Researcher: The target is GTP cyclohydrolase 1 from Latilactobacillus sakei subsp. sakei: MIEQANQQIEKDVRDILKQVGDDPERAGVLETPQRVAKMYGEVLAYQGETIFKDYKLFETEETDDDQMVMMQDIPFYSMCEHHMLPFFGQVSVAYLPANGQIIGLSKIPRLVDFVSKRLSVQENLTRDIGQILNQILKPYGVAVQVTARHMCVEMRGIKKANSQTHTTFYSGNFKTDRQLRSEFLQLLK

The starting minibinder is: SDFEDSMEEARRIARRAAEKGKSFEAVETLAAWFMMFGYMENGGKDFEKFTKEYEKVWKDIQKLFQ

This is the structural model for those sequences.
């Protein structure tokens, strides 16, 4: 199944190379069809999957409702569903543990991969991280911040160097307590 | 650099397209993903370094179609 799709993608890439004026038989691109097919398998690894299951929860002593656990500057890349061009950047996530429940730290980057390795929109990616953490941890609150550059903006449209798109998601105490929200944002600086 | 091979291939593909009279739009998706190959192989690390190199290469590619 995946192997057959990869072979067809390789043929399609050879055709694309011809259409852009290159020679698919030149030494420099002999491996390109295979590299592009492998890239689609990596970049779209979670395409069509709707339930994140690769996590482990741990019990700890209960804490107050304002004790932040934060993971900052998690790298990501994704494919824009409008142009199939890359967008890439960093995700920062915080949550306020409740019910003595915490998540294994290695699982937060895996959640980021789960929502990003698909055809996507940055606003949805940001919201989905927050909603999934709410569902699995049931914390006092979640904060998510995503900063990304979009090649479609920089290559096609405005042609602005240094253009960045920021999106945020807040739930629970991060929505209602401005001090917590400010603390989260100040740590990103 | 960690991104040099992928960035140079993006330049080569764009240059050949320009020499053959193809539009920037015909090559942009493939060139963009070639630039990304190095960043992906690096695990998405060194964000600022990647963005600086990507900006240089993108400007070089644009000039080919001016």
């Amino acid at each position: 199944m995946i192997e057959q799709a990869n072979q067809q993608i390789e043929k399609d890439v050879r055709d694309i190379l011809k259409q852009v004026g290159d020679d698919p038989e030149r030494a420099g691109v002999l491996e390109t069809p295979q590299r592009v097919a492998k890239m689609y398998g990596e970049v779209l690894a979670y395409q069509g999957e709707t339930i994140f299951k690769d996590y482990k929860l741990f019990e700890t002593e209960e804490t107050d409702d304002d004790q932040m656990v934060m993971m900052q500057d998690i790298p990501f890349y994704s494919m824009c569903e409008h142009h199939m061009l890359p967008f890439f950047g960093q995700v920062s996530v915080a949550y306020l543990p409740a019910n003595g429940q915490i998540i294994g730290l290695s699982k937060i980057p895996r959640l980021v991969d789960f929502v990003s390795k698909r055809l996507s929109v940055q606003e949805n990616l940001t919201r989905d991280i927050g909603q999934i953490l709410n569902q699995i941890l049931k914390p006092y609150g979640v904060a998510v911040q995503v900063t990304a550059r979009h090649m479609c903006v920089e290559m096609r449209g405005i042609k602005k160097a240094n253009s960045q798109t920021h999106t945020t998601f807040y739930s629970g105490n991060f929505k209602t307590d401005r001090q917590l929200r400010s603390e989260f944002l100040q740590l990103l600086k | 650099s960690d991104f040099e091979d992928s960035m140079e291939e993006a330049r080569r593909i764009a240059r050949r397209a320009a020499e053959k009279g193809k539009s920037f739009e015909a090559v942009e998706t493939l060139a963009a993903w070639f630039m990304m190959f190095g960043y992906m192989e690096n695990g998405g690390k060194d964000f600022e370094k990647f963005t600086k190199e990507y900006e240089k290469v993108w400007k070089d590619i644009q000039k080919l179609f001016q």

Modeller: All structures and binding outcomes here come from computed models of the complex, rather than from measurements.

Researcher: What follows from the binder mutations Trp33 to Ser, Phe34 to Val, Glu55 to Gln and Gln62 to Arg? On the target, Trp33 lies against Met39, Val43 and Leu85, Phe34 meets Thr32, Glu55 pairs with Arg149, and Gln62 grazes Lys159.

Modeller: This candidate is predicted to strengthen binding and becomes the incumbent. Ser33 touches target Val36, while Gln55 and Arg62 hydrogen-bond to the target's backbone. The binder's first helix gains contacts, so removing bulk may let it settle closer.

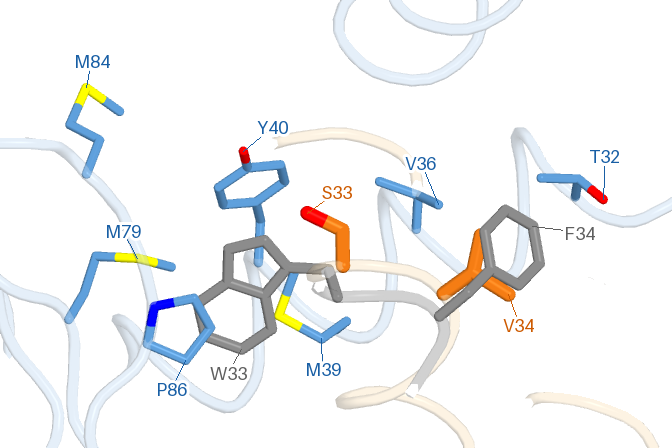
Trp33 to Ser and Phe34 to Val near Thr32 and Val36, with old side chains gray, new ones orange and target residues blue. The close-ups each come from a single predicted structure, whose polar contacts are dashed; the description keeps to bonds found in a majority of the models.

Researcher: And Arg16 to Val, Lys22 to Thr and Phe37 to Tyr? Their target partners include Asp22, Gln19 and Met39, respectively.

Modeller: Predicted binding is about the same, so the incumbent stays. Val16 loses the salt bridge to target Asp22, perhaps offset by binder Glu9 reaching target Thr32 and Arg35.

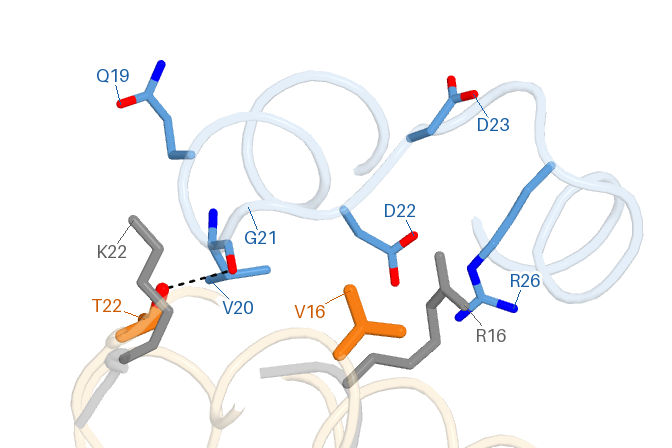
Arg16 to Val and Lys22 to Thr beside target Val20 and Asp22.

Researcher: What about Lys22 to Gly, Ser33 to Leu, Phe37 to Tyr and Met40 to Leu? In order, they touch target Val20, Val36, Lys38 and Val43.

Modeller: They are predicted to weaken binding greatly. Gly22 makes no lasting contact, Leu33 reaches target Met39 and Tyr40, and Leu40 loses target Met39 and Val43. Crowding at 33 or a looser loop at 22 could contribute.

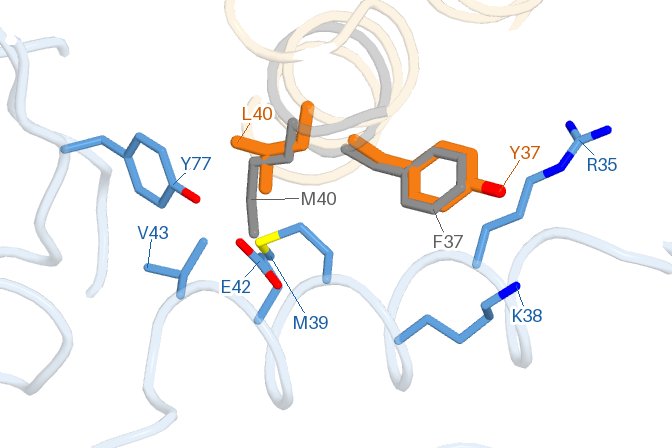
Met40 to Leu and Phe37 to Tyr around target Met39 and Tyr77.

Researcher: Suppose we take Glu28 to Lys, Thr29 to Pro, Ser33 to Trp and Gln55 to Glu, which currently meet target Arg156, Leu85, Val36 and Asn162?

Modeller: Modelled binding weakens sharply, although Trp33 regains extensive contacts. Lys28 forfeits the salt bridge to target Arg156, and proline may distort the binder's second helix.

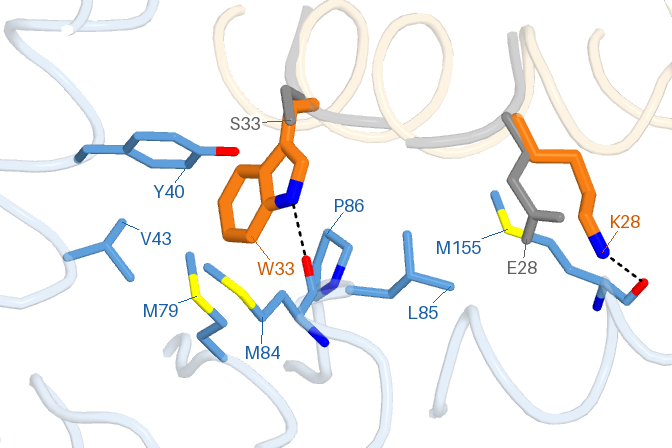
Ser33 to Trp and Glu28 to Lys near target Leu85 and Met155.

Researcher: How do Lys22 to Val, Thr29 to Phe, Phe37 to Tyr and Gln55 to Glu fare? The existing residues contact target Gln19, Leu85, Lys38 and Asn162.

Modeller: They leave predicted binding essentially level and are not kept. Phe29 reaches target Ile16 and Tyr40, and Glu55 pairs with target Arg149, possibly balancing hydrogen bonds lost at 22 and 55.

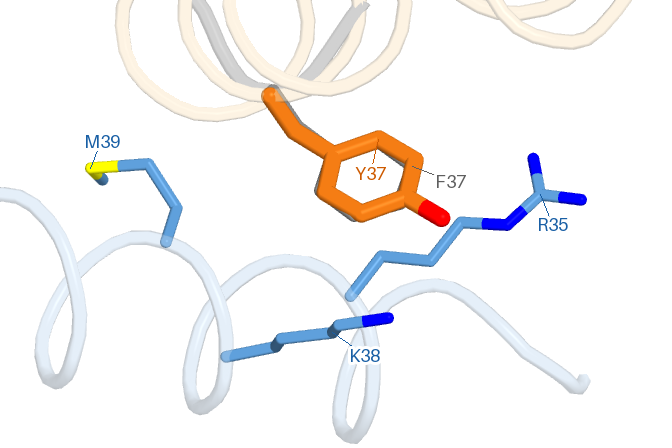
Phe37 to Tyr beside target Arg35, Lys38 and Met39.

Researcher: Consider Ser6 to Asp, Ala26 to Leu and Phe37 to Val. Ser6 has no stable partner, Ala26 skims target Val20, and Phe37 lies along target Arg35, Lys38 and Met39.

Modeller: Binding is predicted to strengthen, and all three carry forward. Binder Asp6 and Glu41 form salt bridges with target Arg35, Leu26 rests against target Val20, and Val37 reaches target Val36. Both charge pairing and a closer hydrophobic fit plausibly help.

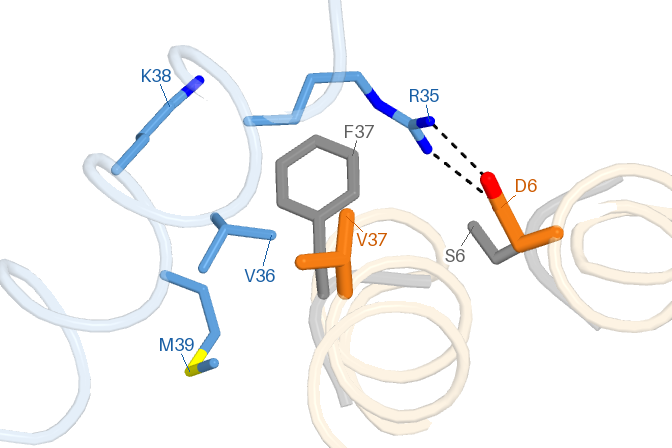
Phe37 to Val and Ser6 to Asp around target Arg35 and Val36.

Researcher: What does Glu28 to Gly do alone, given its salt bridge with target Arg156?

Modeller: Expected binding hardly changes, and the incumbent stands. Binder Glu25 takes over the bridge, which may make Glu28 dispensable.

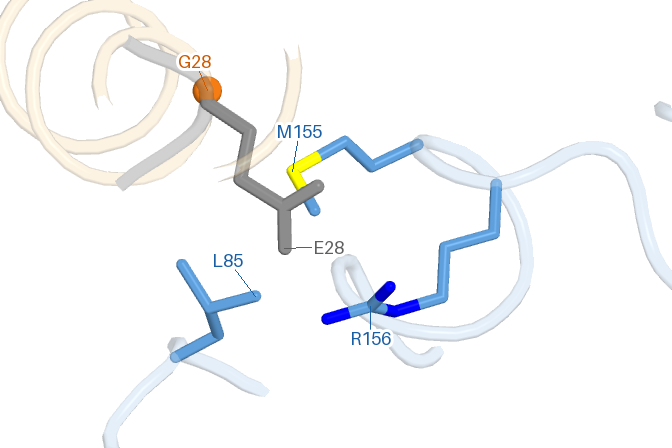
Glu28 to Gly near target Met155 and Arg156.

Researcher: And Ser33 to Ala, Val37 to Leu, Tyr54 to Ser and Lys59 to Glu? The first two touch target Val36, Tyr54 meets target Met151 and Glu154, and Lys59 lacks a regular partner.

Modeller: The prediction is for similar binding, so none is retained. Ala33 and Leu37 preserve their contacts, suggesting tolerance for similar side chains, and Ser54 still hydrogen-bonds to target Glu154.

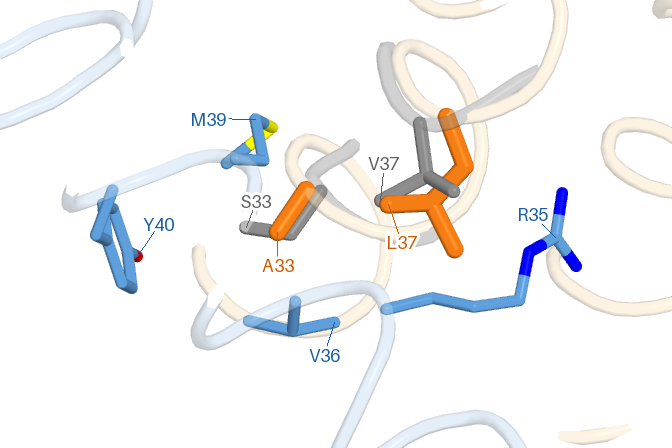
Val37 to Leu and Ser33 to Ala beside target Val36 and Met39.

Researcher: What of Arg12 to Glu, Glu28 to Gly, Thr29 to Phe and Tyr54 to Ser? Arg12 sits near target Arg26, while the others contact target Arg156, Leu85 and Glu154.

Modeller: Together they strengthen predicted binding, giving a new incumbent. Glu12 removes a likely repulsion from target Arg26, and Phe29 meets target Ile16 and Tyr40. The other three mutations each appear in earlier neutral candidates, which points toward Glu12 without isolating it.

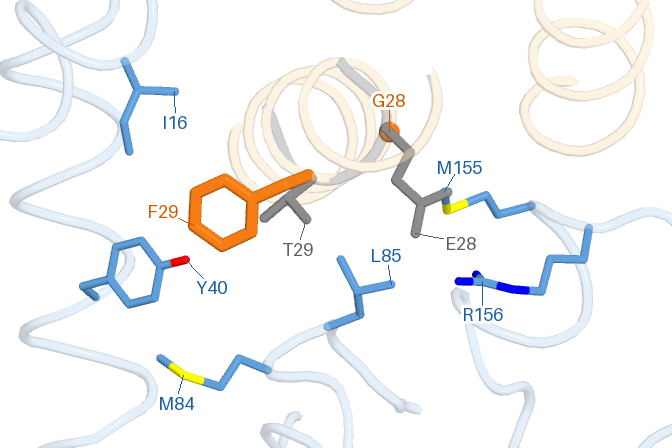
Thr29 to Phe and Glu28 to Gly among target Ile16, Tyr40 and Arg156.

Researcher: How about Glu4 to Arg, Val27 to Ala, Leu30 to Ile and Asp46 to Glu? Only Val27 and Leu30 engage the target, both at Val20, with Leu30 also reaching Ile16 and Leu17.

Modeller: Binding is predicted to strengthen slightly, and the set is kept. Ala27 and Ile30 make less contact, but binder Leu26 gains target Gln19 and Phe29 trades target Tyr40 for Met84, perhaps reflecting a subtle repositioning.

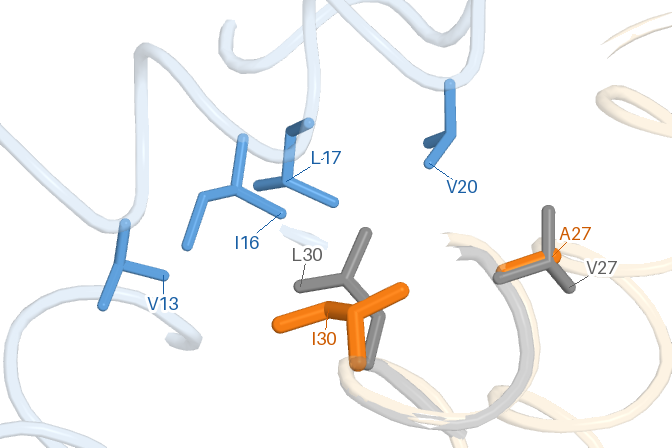
Leu30 to Ile and Val27 to Ala facing target Ile16, Leu17 and Val20.

Researcher: Take Glu9 to Leu, Leu26 to Phe, Phe50 to Gly and Thr51 to Ile. Their respective target contacts include Arg26, Val20, Phe88 and Arg149.

Modeller: This combination weakens modelled binding. Phe26 keeps the same neighbours, but Gly50 gives up target Phe88 and Met151, and Leu9 loses a salt bridge. Replacing an aromatic ring with helix-destabilizing glycine is a plausible cause.

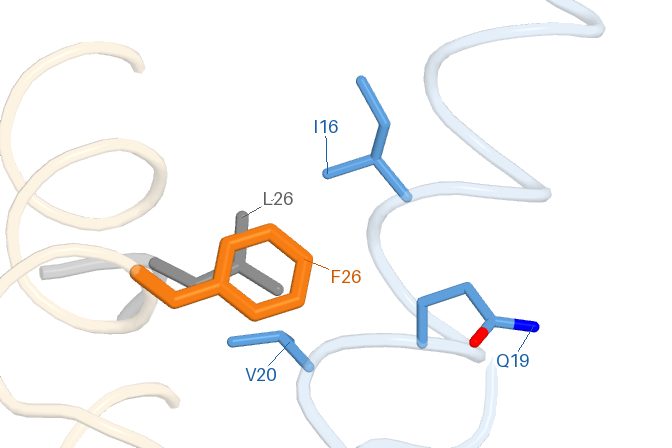
Leu26 to Phe beside target Ile16, Gln19 and Val20.

Researcher: What happens with Met7 to Leu, where the methionine has no consistent target contact?

Modeller: Predicted binding strengthens, and Leu7 joins the incumbent. It has no consistent partner either. Elsewhere, binder Ser54 gains a hydrogen bond to target Arg149, but the contacts do not directly explain the result.

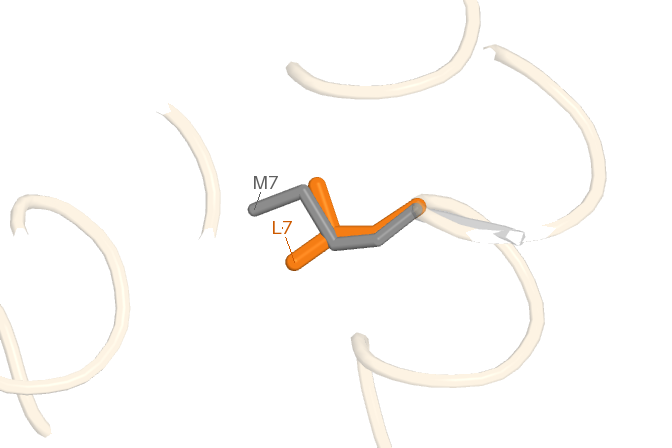
Met7 to Leu, with no target residue close enough to draw.

Researcher: And Glu9 to Phe? The glutamate pairs with target Arg26 and lies against Gly28 and Val29.

Modeller: Computed binding is roughly unchanged, so Glu9 remains. Phe9 retains only target Gly28, suggesting that the salt bridge is not essential.

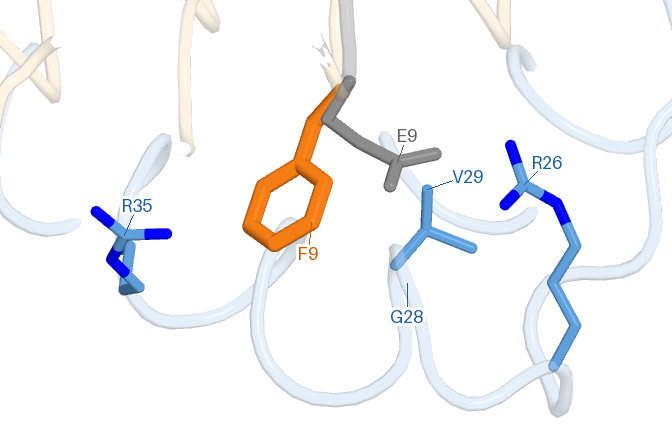
Glu9 to Phe near target Arg26, Gly28 and Val29.

Researcher: What about Asp6 to Glu, Tyr39 to Gln, Met40 to Ile and Glu41 to Asp? Both acids pair with target Arg35, Tyr39 meets target Tyr77 and Phe88, and Met40 also touches Tyr77.

Modeller: The candidate is predicted to weaken binding. Both bridges survive and Ile40 keeps its partners, but Gln39 loses target Phe88, so the missing aromatic ring may matter.

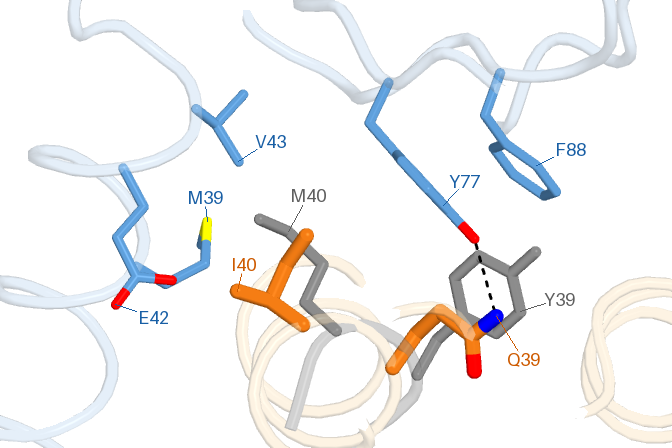
Met40 to Ile and Tyr39 to Gln beside target Tyr77 and Phe88.

Researcher: Consider Leu26 to Ala, Gly28 to Glu, Val37 to Tyr and Gln55 to Glu. On the target, Leu26 covers Ile16, Gln19 and Val20, Gly28 grazes Met155, Val37 meets Val36, and Gln55 hydrogen-bonds to Glu154.

Modeller: Expected binding weakens. Glu28 takes target Arg156 from binder Glu25, and Tyr37 adds target Thr32, but Ala26 and Glu55 retain only glancing contacts. Those losses probably outweigh the additions.

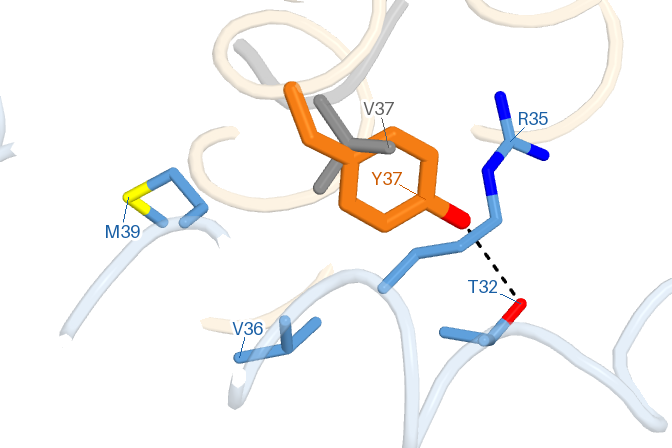
Val37 to Tyr along target Thr32, Arg35, Val36 and Met39.

Researcher: How do Asp6 to Glu, Ala17 to Trp, Lys22 to Ile and Phe29 to Tyr fare? Asp6 pairs with target Arg35, Ala17 and Lys22 touch target Val20, and Phe29 spans target Ile16 and Met84.

Modeller: A large weakening of binding is predicted. Tyr29 shifts to target His83 and Leu85, Trp17 reaches target Leu17 and Asp22, and binder Glu9 leaves its loop partners. The added bulk or hydroxyl may displace the helices.

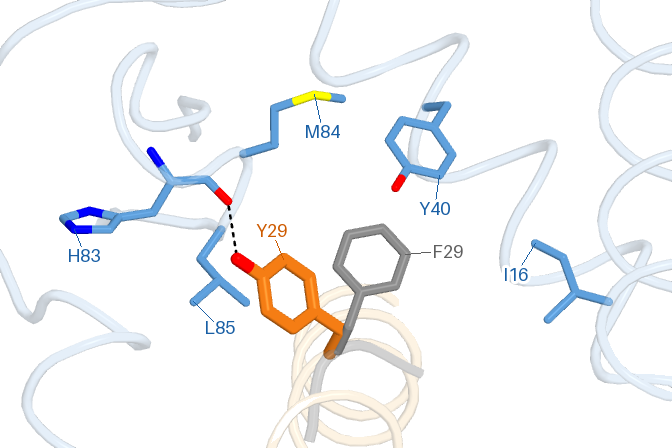
Phe29 to Tyr among target Ile16, His83, Met84 and Leu85.

Researcher: And Arg16 to Met, Glu25 to Val, Phe29 to Leu and Ala32 to Phe? The charged residues pair with target Asp22 and Arg156, Phe29 meets target Ile16 and Met84, and Ala32 skims target Pro86.

Modeller: These greatly weaken predicted binding. Phe32 gains target Met151 and Met155, but both salt bridges vanish and Leu29 makes only faint contact. Any of those losses could contribute.

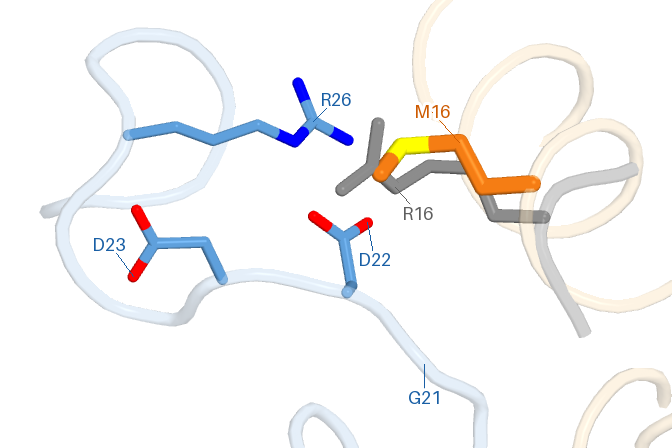
Arg16 to Met near target Asp22 and Arg26.

Researcher: Which design is best overall?

Modeller: The incumbent that gains Leu7, predicted to bind far more strongly than the start, with a confidently modelled interface: SDFRDDLEEAREIARRAAEKGKSFELAGFIAASVMMVGYMENGGKEFEKFTKESQKVWKDIRKLFQ

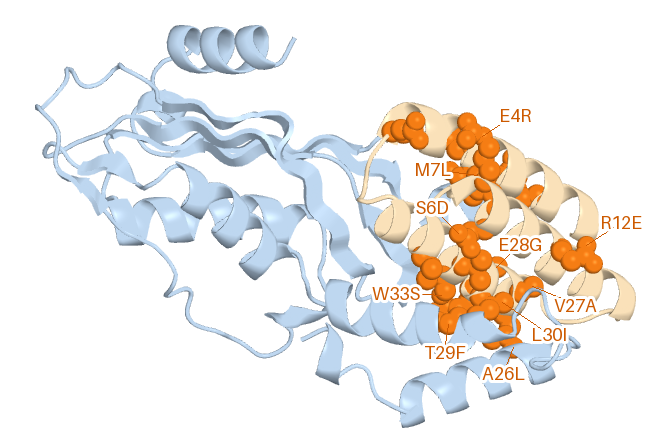
The final complex, with the target pale blue, the binder pale orange and side chains that differ from the start as orange spheres.

Researcher: What does this target want from a binder?

Modeller: The predictions favor hydrophobic coverage: binder Leu26, Phe29 and Ile30 around target Ile16 and Val20, an aliphatic residue at 37 against target Val36, and a small one at 33. Binder Met36, Met40 and aromatics at 39, 47, 50 and 58 cover the target surface formed by Tyr77, Phe88, Met151 and Met155.

Around these patches, they favor binder acids at 6 and 41 facing target Arg35, an acid near target Arg156, and Arg16 facing target Asp22. They argue against positive charge at binder position 12, bulk at 33, proline at 29, and trimming 26, 39 or 50. Most mutations come in groups, so these individual preferences remain inferences.